# Nanobody replacements against a GFA family protein

A surface that mixes arginines, exposed hydrophobic side chains and strand backbone poses a threefold chemical problem: a binder has to accommodate charge, cover nonpolar groups and align hydrogen bonds with the same few loops. The target here was such a surface on a GFA family protein from Pseudomonadota, and the binder was a 126-residue nanobody. All structures and binding effects below were predicted, and none were measured.

Target sequence: MNANSNSETLNGGCLCGAVRYQLKPPLRPSIACHCGQCRRTSGHYVSATAVSRQNFTLTRSDGLKWYRSSARARRGFCRECGSSLFWSADARDTISIMSGTIDGKTGLRTAAHICVADKGDYYELNPSEPQYDAHEYPPPPDSLPINE

Starting nanobody: QVQLQESGGGLVQAGGSLRLSCAASGNIRRINANGWYRQAPGKERELVASILEFNATNYADSVKGRFTISRDNAKNTVYLQMNSLKPEDTAVYYCAAGQGEVSDYRGLPEEEVEYWGQGTQVTVSS

Computed backbone of the complex, before any changes:
């Protein structure tokens, strides 16, 4: 019985279907980012997973547009429906995918909260989930194992 | 600098197939977008197919289902597989590449092309 994730390719996309993608595991656990850009692009905070770039494929891209959000990173969104979909830093061999854009059950859990120093004042965080004041990606050393 | 060299053109009967190749050399690490354009006599050059980051492909309506663009990064080569060829496909085919960041994924517009090949003739006889 092959229980590994290679046979469990995940699909996802924007609300309207003009952007669709496929992910090959492994996926990094979901990270919650409370930075100002994530607040403004989502209206709240962002939950994102990541895969290596070679494990990410666009299957429909007609609606995809990138916004260069800093000198080192860009954010992908659907120009038709406005869905925030991706974050990509130029120097990383990964692409981050907004966890809520993956179809169906994701198998993801929140591994940590980052940029908590910029968190909005209108919600609380689960105290059992690790918190970091600044941008720490990938998660800091000694992060909880994913297989729990 | 980037140099692009096309090959695989020629004369073929209608209904036949050809595979064009475009080998890239030079400072190719920053190429983000590849495409094929064609220009028939008396017509404007038109985008036939493009392949962007993350396997994002686009095709002209006139070739959808018949042509396939692909890229082999190990060989620094882009291909255009052309099936079910029609006399209307007769043109000079140009390999195109862009090193700039592509922000709009509807294709590789001509103004974003930085490098062109010399062109290869495809002639489809009826």
């Amino acid at each position: 019985m092959n229980a590994n994730s290679n046979s469990e390719t995940l699909n996802g996309g924007c609300l309207c279907g003009a952007v669709r993608y496929q992910l090959k595991p492994p996926l990094r656990p979901s990270i919650a980012c409370h930075c100002g850009q994530c607040r403004r692009t989502s209206g709240h905070y962002v939950s994102a997973t990541a895969v290596s770039r070679q494990n990410f494929t666009l299957t429909r891209s007609d609606g995809l547009k990138w916004y260069r959000s800093s000198a080192r990173a860009r954010r992908g969104f659907c120009r038709e429906c406005g869905s925030s979909l991706f974050w990509s830093a130029d120097a990383r061999d990964t692409i981050s995918i907004m966890s809520g854009t993956i179809d169906g059950k994701t198998g993801l859990r929140t591994a940590a909260h980052i940029c908590v120093a910029d968190k909005g004042d209108y919600y609380e965080l689960n105290p059992s989930e690790p918190q970091y004041d600044a941008h720490e990606y990938p998660p800091p050393p000694d992060s909880l194992p994913i297989n729990e | 600098q980037v140099q692009l060299q096309e090959s695989g053109g020629g004369l073929v009967q209608a209904g036949g197939s050809l595979r064009l190749s475009c080998a890239a050399s030079g400072n190719i690490r920053r190429i983000n977008a590849n495409g094929w354009y064609r220009q028939a006599p008396g017509k404007e050059r038109e985008l036939v197919a493009s392949i962007l980051e993350f396997n994002a492909t686009n095709y002209a309506d006139s070739v959808k289902g018949r042509f396939t663009i692909s890229r082999d990064n190990a060989k620094n080569t882009v291909y255009l597989q052309m099936n079910s060829l029609k006399p209307e496909d007769t043109a000079v085919y140009y390999c195109a590449a862009g090193q700039g960041e592509v922000s709009d994924y509807r294709g590789l517009p001509e103004e974003e092309v930085e490098y062109w090949g010399q062109g290869t003739q495809v002639t489809v006889s009826s």

Numbering runs sequentially along each chain, not by an antibody scheme.

In the starting model, CDR2 residue F54 lay against target R53, F56, L58 and I95 and made a backbone hydrogen bond with L58. CDR3 residue Y105 covered target L58, S61, L64 and W66. The binder's E53, E101 and D104 formed salt bridges with target R74, R68 and R79, respectively. Each mutant was compared with its parent, the best design up to that point.

## 1. E53->R + D104->E + R106->K

Computed binding went down sharply, and the mutant could not be placed reliably. In the parent, E53 paired with target R74, while D104 and R106 both sat by target R79. Arginine at binder position 53 would turn an attraction into a repulsion, a plausible cause, although the two conservative CDR3 replacements may have contributed.

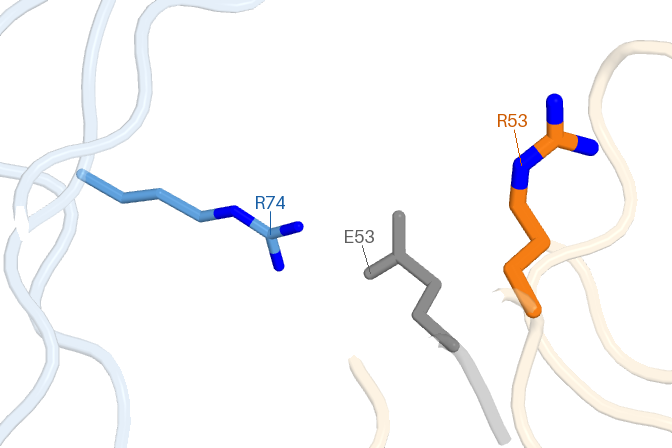
E53->R near target R74, overlaid on the parent's pose, with the old side chain gray, the new one orange and target residues blue. Dashes in these pictures mark polar contacts in a single prediction; the text counts only contacts that most of the models share.

## 2. F54->Q + R106->Y

This pair sent computed binding far down and left no dependable pose. Polar glutamine would be a poor substitute for the F54 ring against target F56, L58 and I95. Tyrosine at 106 removed a positive charge beside target R79, but its separate effect was unknown.

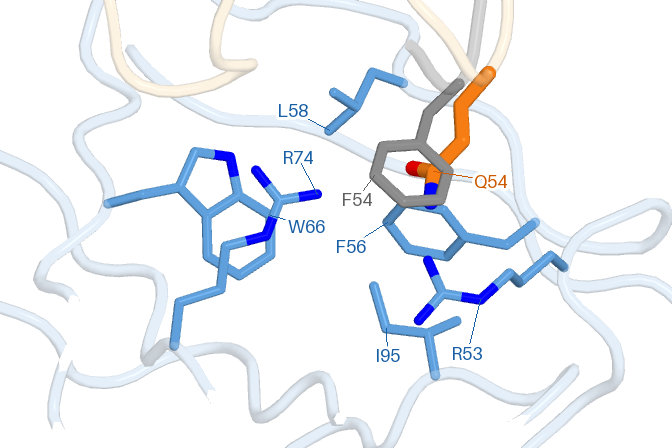
F54->Q overlaid on the parent's pose, with target R53, F56, L58, W66, R74 and I95.

## 3. Y105->G

Computed binding went up, and this mutant became the parent. The tyrosine's contacts and its backbone bond to target L64 gave way to hydrogen bonds between the glycine backbone and target S61.

The pose shifted as well. Binder E101 left target R68 to pair with R74 and rest on W66, and V102 settled against target L58. Hydrogen bonds from binder N58 to target D62 and from binder S103 to target W66 were lost. Glycine's flexibility probably let CDR3 find another fit that more than repaid the missing ring.

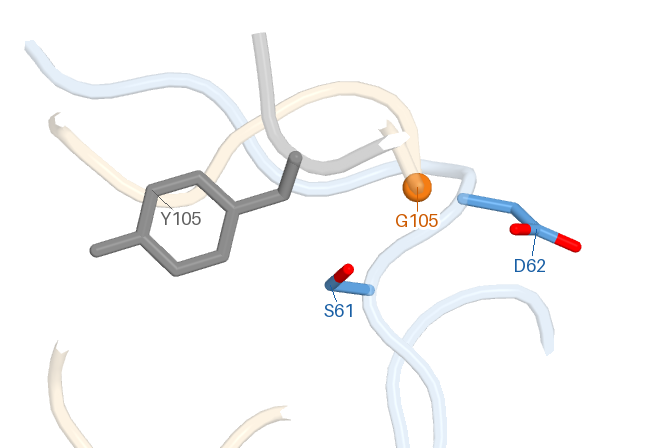
Y105->G with target S61 and D62, the old binder overlaid on the new pose.

## 4. V102->I + S103->D

A large drop in computed binding followed, with no credible placement. V102, in CDR3, had touched target L58 and made a backbone bond to W66, while S103 only grazed target S61 and L64. An extra methyl group and a new charge may have been too much for this arrangement of the loop.

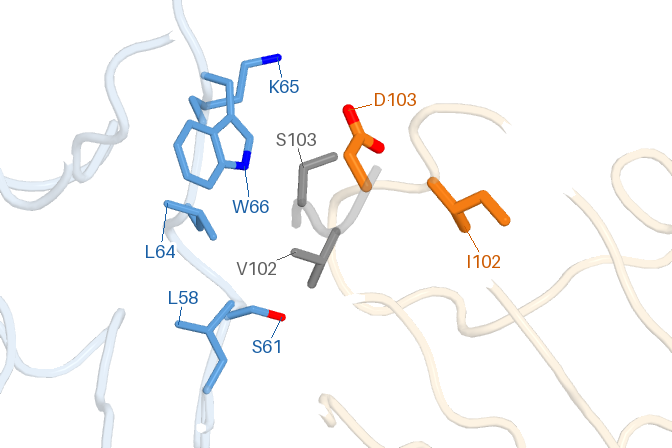
V102->I + S103->D overlaid on the parent's pose, with target L58, S61, L64, K65 and W66.

## 5. S103->D

Computed binding went down. The aspartate brushed target S61, L64 and K65 without forming a salt bridge, and binder G105 lost a hydrogen bond to S61. In this pose, the charge apparently disturbed the loop without gaining a partner. The drop was smaller than in mutant 4, suggesting that isoleucine had added a cost there.

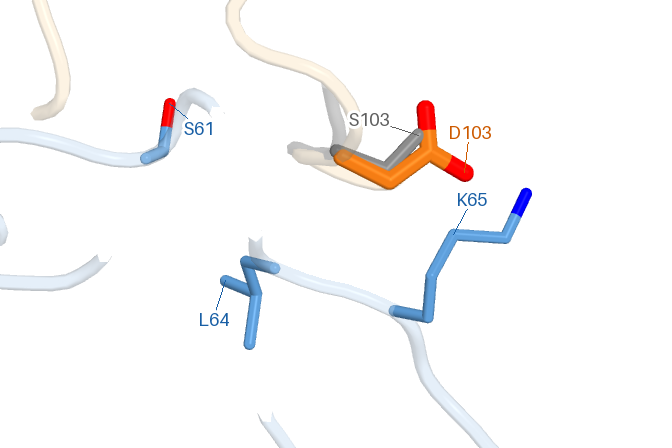
S103->D with target S61, L64 and K65.

## 6. E101->Y + S103->D + G105->Y

Computed binding fell steeply, and the model gave no trustworthy complex. The replacements removed the acid that paired with target R74, repeated the aspartate of mutant 5 and took away the glycine beside target S61. This mutant could not separate those effects.

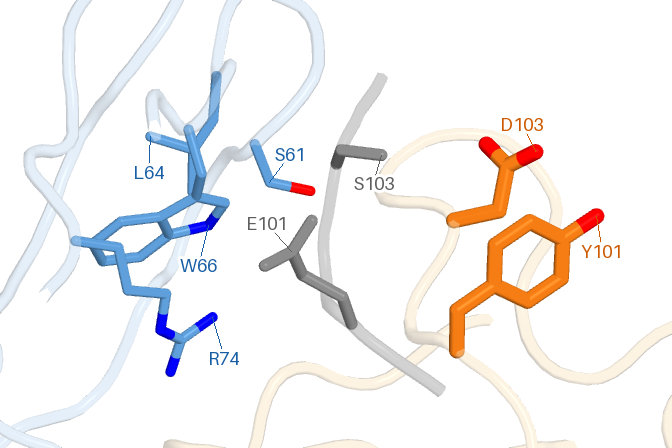
E101->Y + S103->D overlaid on the parent's pose, with target S61, L64, W66 and R74.

## 7. E101->Y

This single replacement took computed binding far down, again without a reliable pose. E101 had rested on target W66 and paired with R74. Tyrosine can stack on such residues but offers no negative charge, so the lost salt bridge, perhaps with added bulk, was the likely cause. It was enough by itself to account for mutant 6.

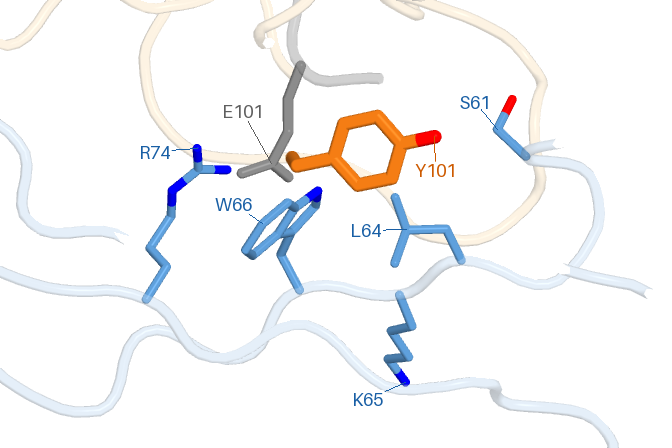
E101->Y with target S61, L64, K65, W66 and R74.

## 8. F54->V + G105->N

Computed binding went down by a wide margin, and placement became uncertain. Valine is hydrophobic but probably too short to span the patch under F54, which in this parent included target W66. Asparagine may also have restricted the backbone that bonded to target S61.

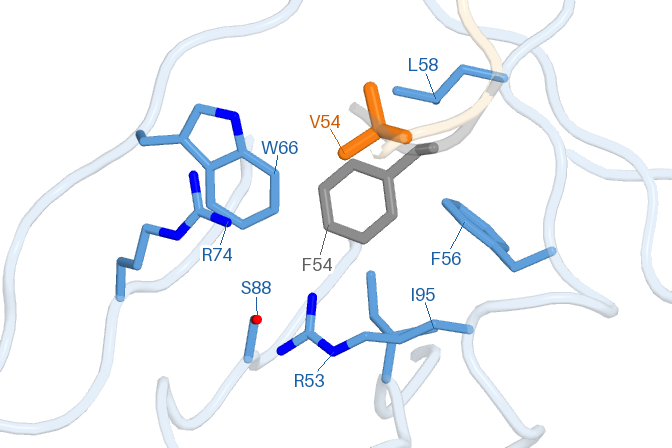
F54->V overlaid on the parent's pose, with target R53, F56, L58, W66, R74, S88 and I95.

## 9. E53->Q + A56->K + D104->Y

The result was a steep fall in computed binding and no settled pose. Two acids disappeared together, the partners of target R74 and R79. Lysine also put a long, positive side chain where CDR2 residue A56 had skimmed target L58. All three replacements made the binder less negative, which probably suited this arginine-rich site poorly.

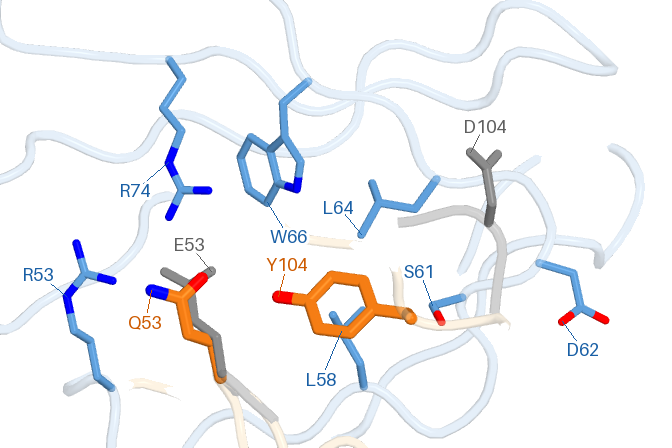
D104->Y + E53->Q overlaid on the parent's pose, with target R53, L58, S61, D62, L64, W66 and R74.

## 10. E53->N + F54->G + G105->E

Computed binding dropped heavily, with no convincing complex. CDR2 lost both its charge partner for target R74 and its ring on the hydrophobic patch. Glutamate at 105 may additionally have crowded target S61 or been repelled by nearby D62.

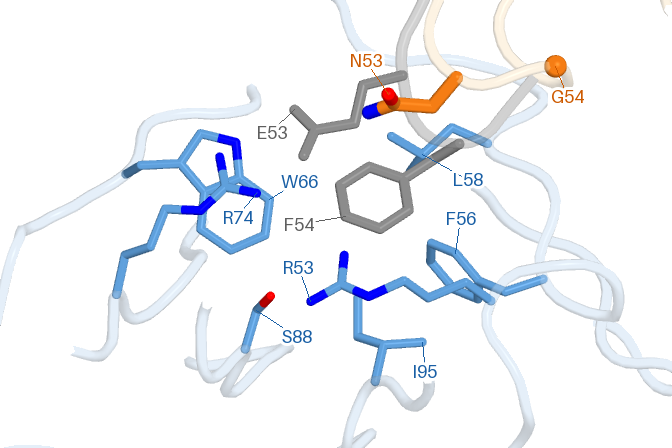
F54->G + E53->N overlaid on the parent's pose, with target R53, F56, L58, W66, R74, S88 and I95.

## 11. N34->M + G105->Y + P109->Y

Here computed binding went far down, and no pose was dependable. Neither N34 in CDR1 nor P109 in CDR3 had steadily touched the target, and tyrosine at 105 had been accommodated in the starting design. The contacts did not explain a loss this large, though a change in loop shape was possible.

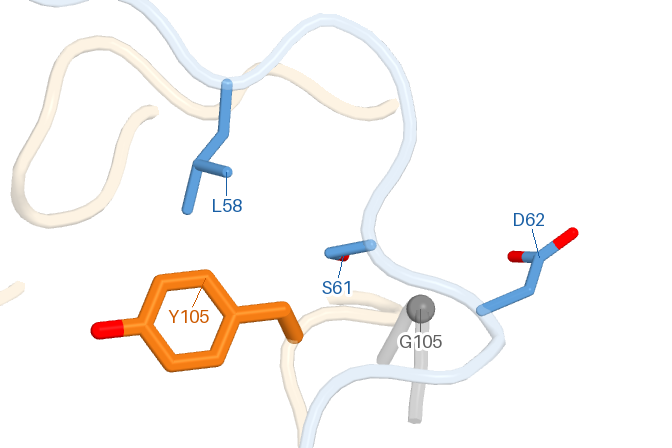
G105->Y overlaid on the parent's pose, with target L58, S61 and D62.

## 12. N55->D + S103->F + D104->K

Computed binding declined sharply, leaving the placement unresolved. Lysine at 104 put a positive charge where the aspartate had paired with target R79. Phenylalanine added bulk near target S61 and L64, and CDR2 residue N55, which lay against target T57, acquired a charge. The charge reversal was a natural suspect but was not tested alone.

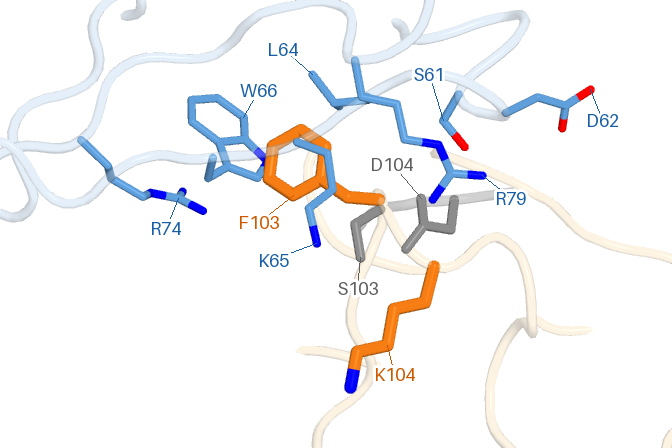
S103->F + D104->K overlaid on the parent's pose, with target S61, D62, L64, K65, W66, R74 and R79.

## 13. F54->S + D104->M

With these two, computed binding went down a long way and no reliable pose emerged. Small, polar serine would leave the patch around target L58 largely uncovered, and methionine could not replace the salt bridge to target R79. Either loss might have been decisive.

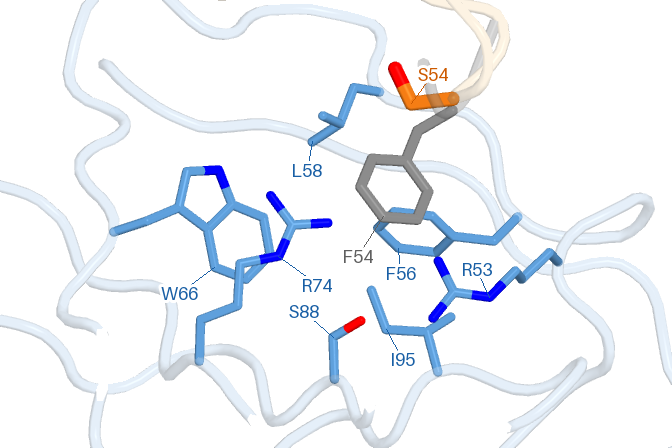
F54->S overlaid on the parent's pose, with target R53, F56, L58, W66, R74, S88 and I95.

## 14. V102->I + G105->Y

Computed binding went up, making this the new parent. The pose shifted back toward the starting arrangement. Y105 again covered target L58, S61, L64 and W66 and bonded to the L64 backbone. Binder E101 paired with target R68 instead of R74, and S103 regained its backbone bond to target W66. Binder D104 lost its backbone bond to target S61, and R106 again sat near the like-charged target R79.

The mutant differed from the starting design only by V102->I, so isoleucine accounted for the advantage over that design. Its light contact with target W66 and R74 did not explain the gain. Together with mutant 4, this suggested that its value depended on the surrounding loop.

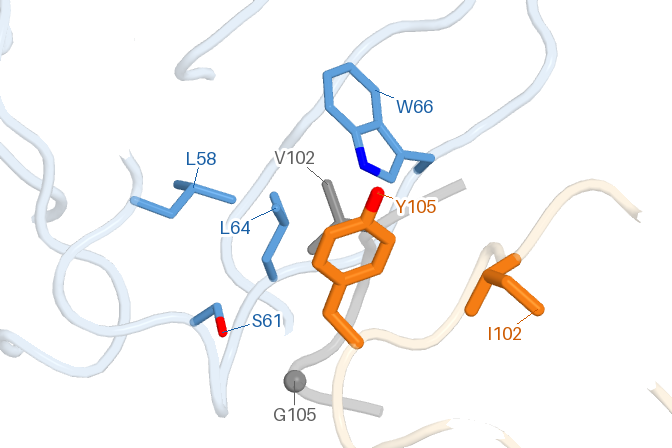
G105->Y + V102->I with target L58, S61, L64 and W66, the old binder overlaid on the new pose.

## 15. E101->Y + P109->Y

Computed binding went down steeply, and the mutant had no credible pose. E101 had been paired with target R68 and lay against R74, while P109 made no steady contact. The loss echoed mutant 7 and pointed to the missing acid, although removing the proline may also have altered CDR3.

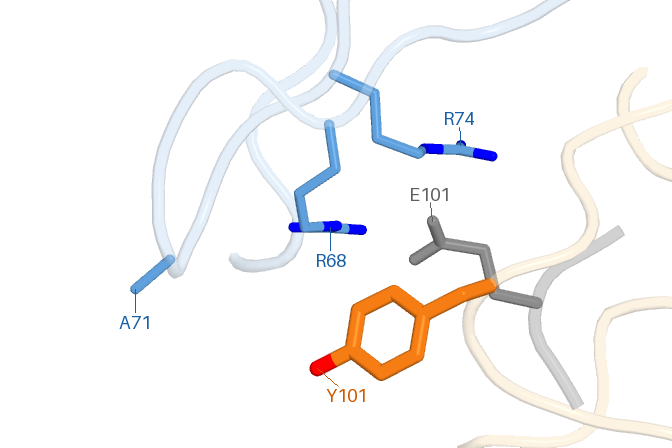
E101->Y with target R68, A71 and R74.

## 16. T57->V + S103->D + E112->L

Computed binding rose, and all three replacements were kept. D103 retained the backbone bond to target W66 and now also lay against that residue, while binder I102 gained a backbone hydrogen bond to target R74. Binder position 57, in CDR2, still only brushed target S61, and position 112, in CDR3, still made no steady contact. Aspartate may have suited this pose better than that of mutant 5, but no single replacement could be credited.

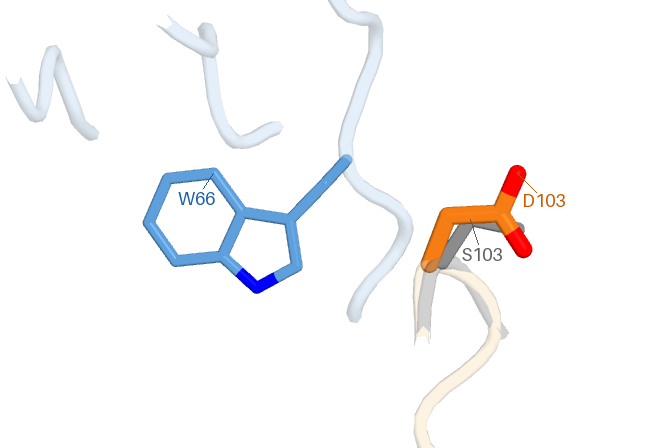
S103->D with target W66.

## What the predictions favored

The best design was mutant 16, which carried T57->V + V102->I + S103->D + E112->L relative to the start. Its computed binding was far above that of the starting nanobody, and its modelled interface was moderately confident.

Final nanobody: QVQLQESGGGLVQAGGSLRLSCAASGNIRRINANGWYRQAPGKERELVASILEFNAVNYADSVKGRFTISRDNAKNTVYLQMNSLKPEDTAVYYCAAGQGEIDDYRGLPEELVEYWGQGTQVTVSS

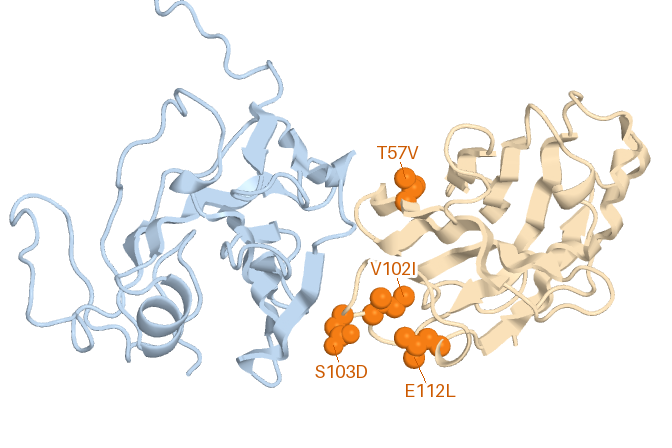
The whole final complex, with the target pale blue, the binder pale orange and side chains that differ from the start shown as orange spheres.

The predictions favored acids at binder positions 53, 101 and 104, facing target R74, R68 and R79, and a large hydrophobic ring at 54 over target F56, L58 and I95. The evidence was most direct for E101, since positions 53, 54 and 104 were only changed alongside others.

In CDR3, they favored backbone pairing with the target strand at L64 and W66, with Y105 covering the adjacent nonpolar surface. Glycine at 105 supported an alternative pose, but I102 and D103 appeared in improved designs only alongside the tyrosine. The changes to avoid were neutralizing or reversing the three arginine-facing acids, shrinking F54 or making it polar, and assuming that a replacement would behave alike in both poses.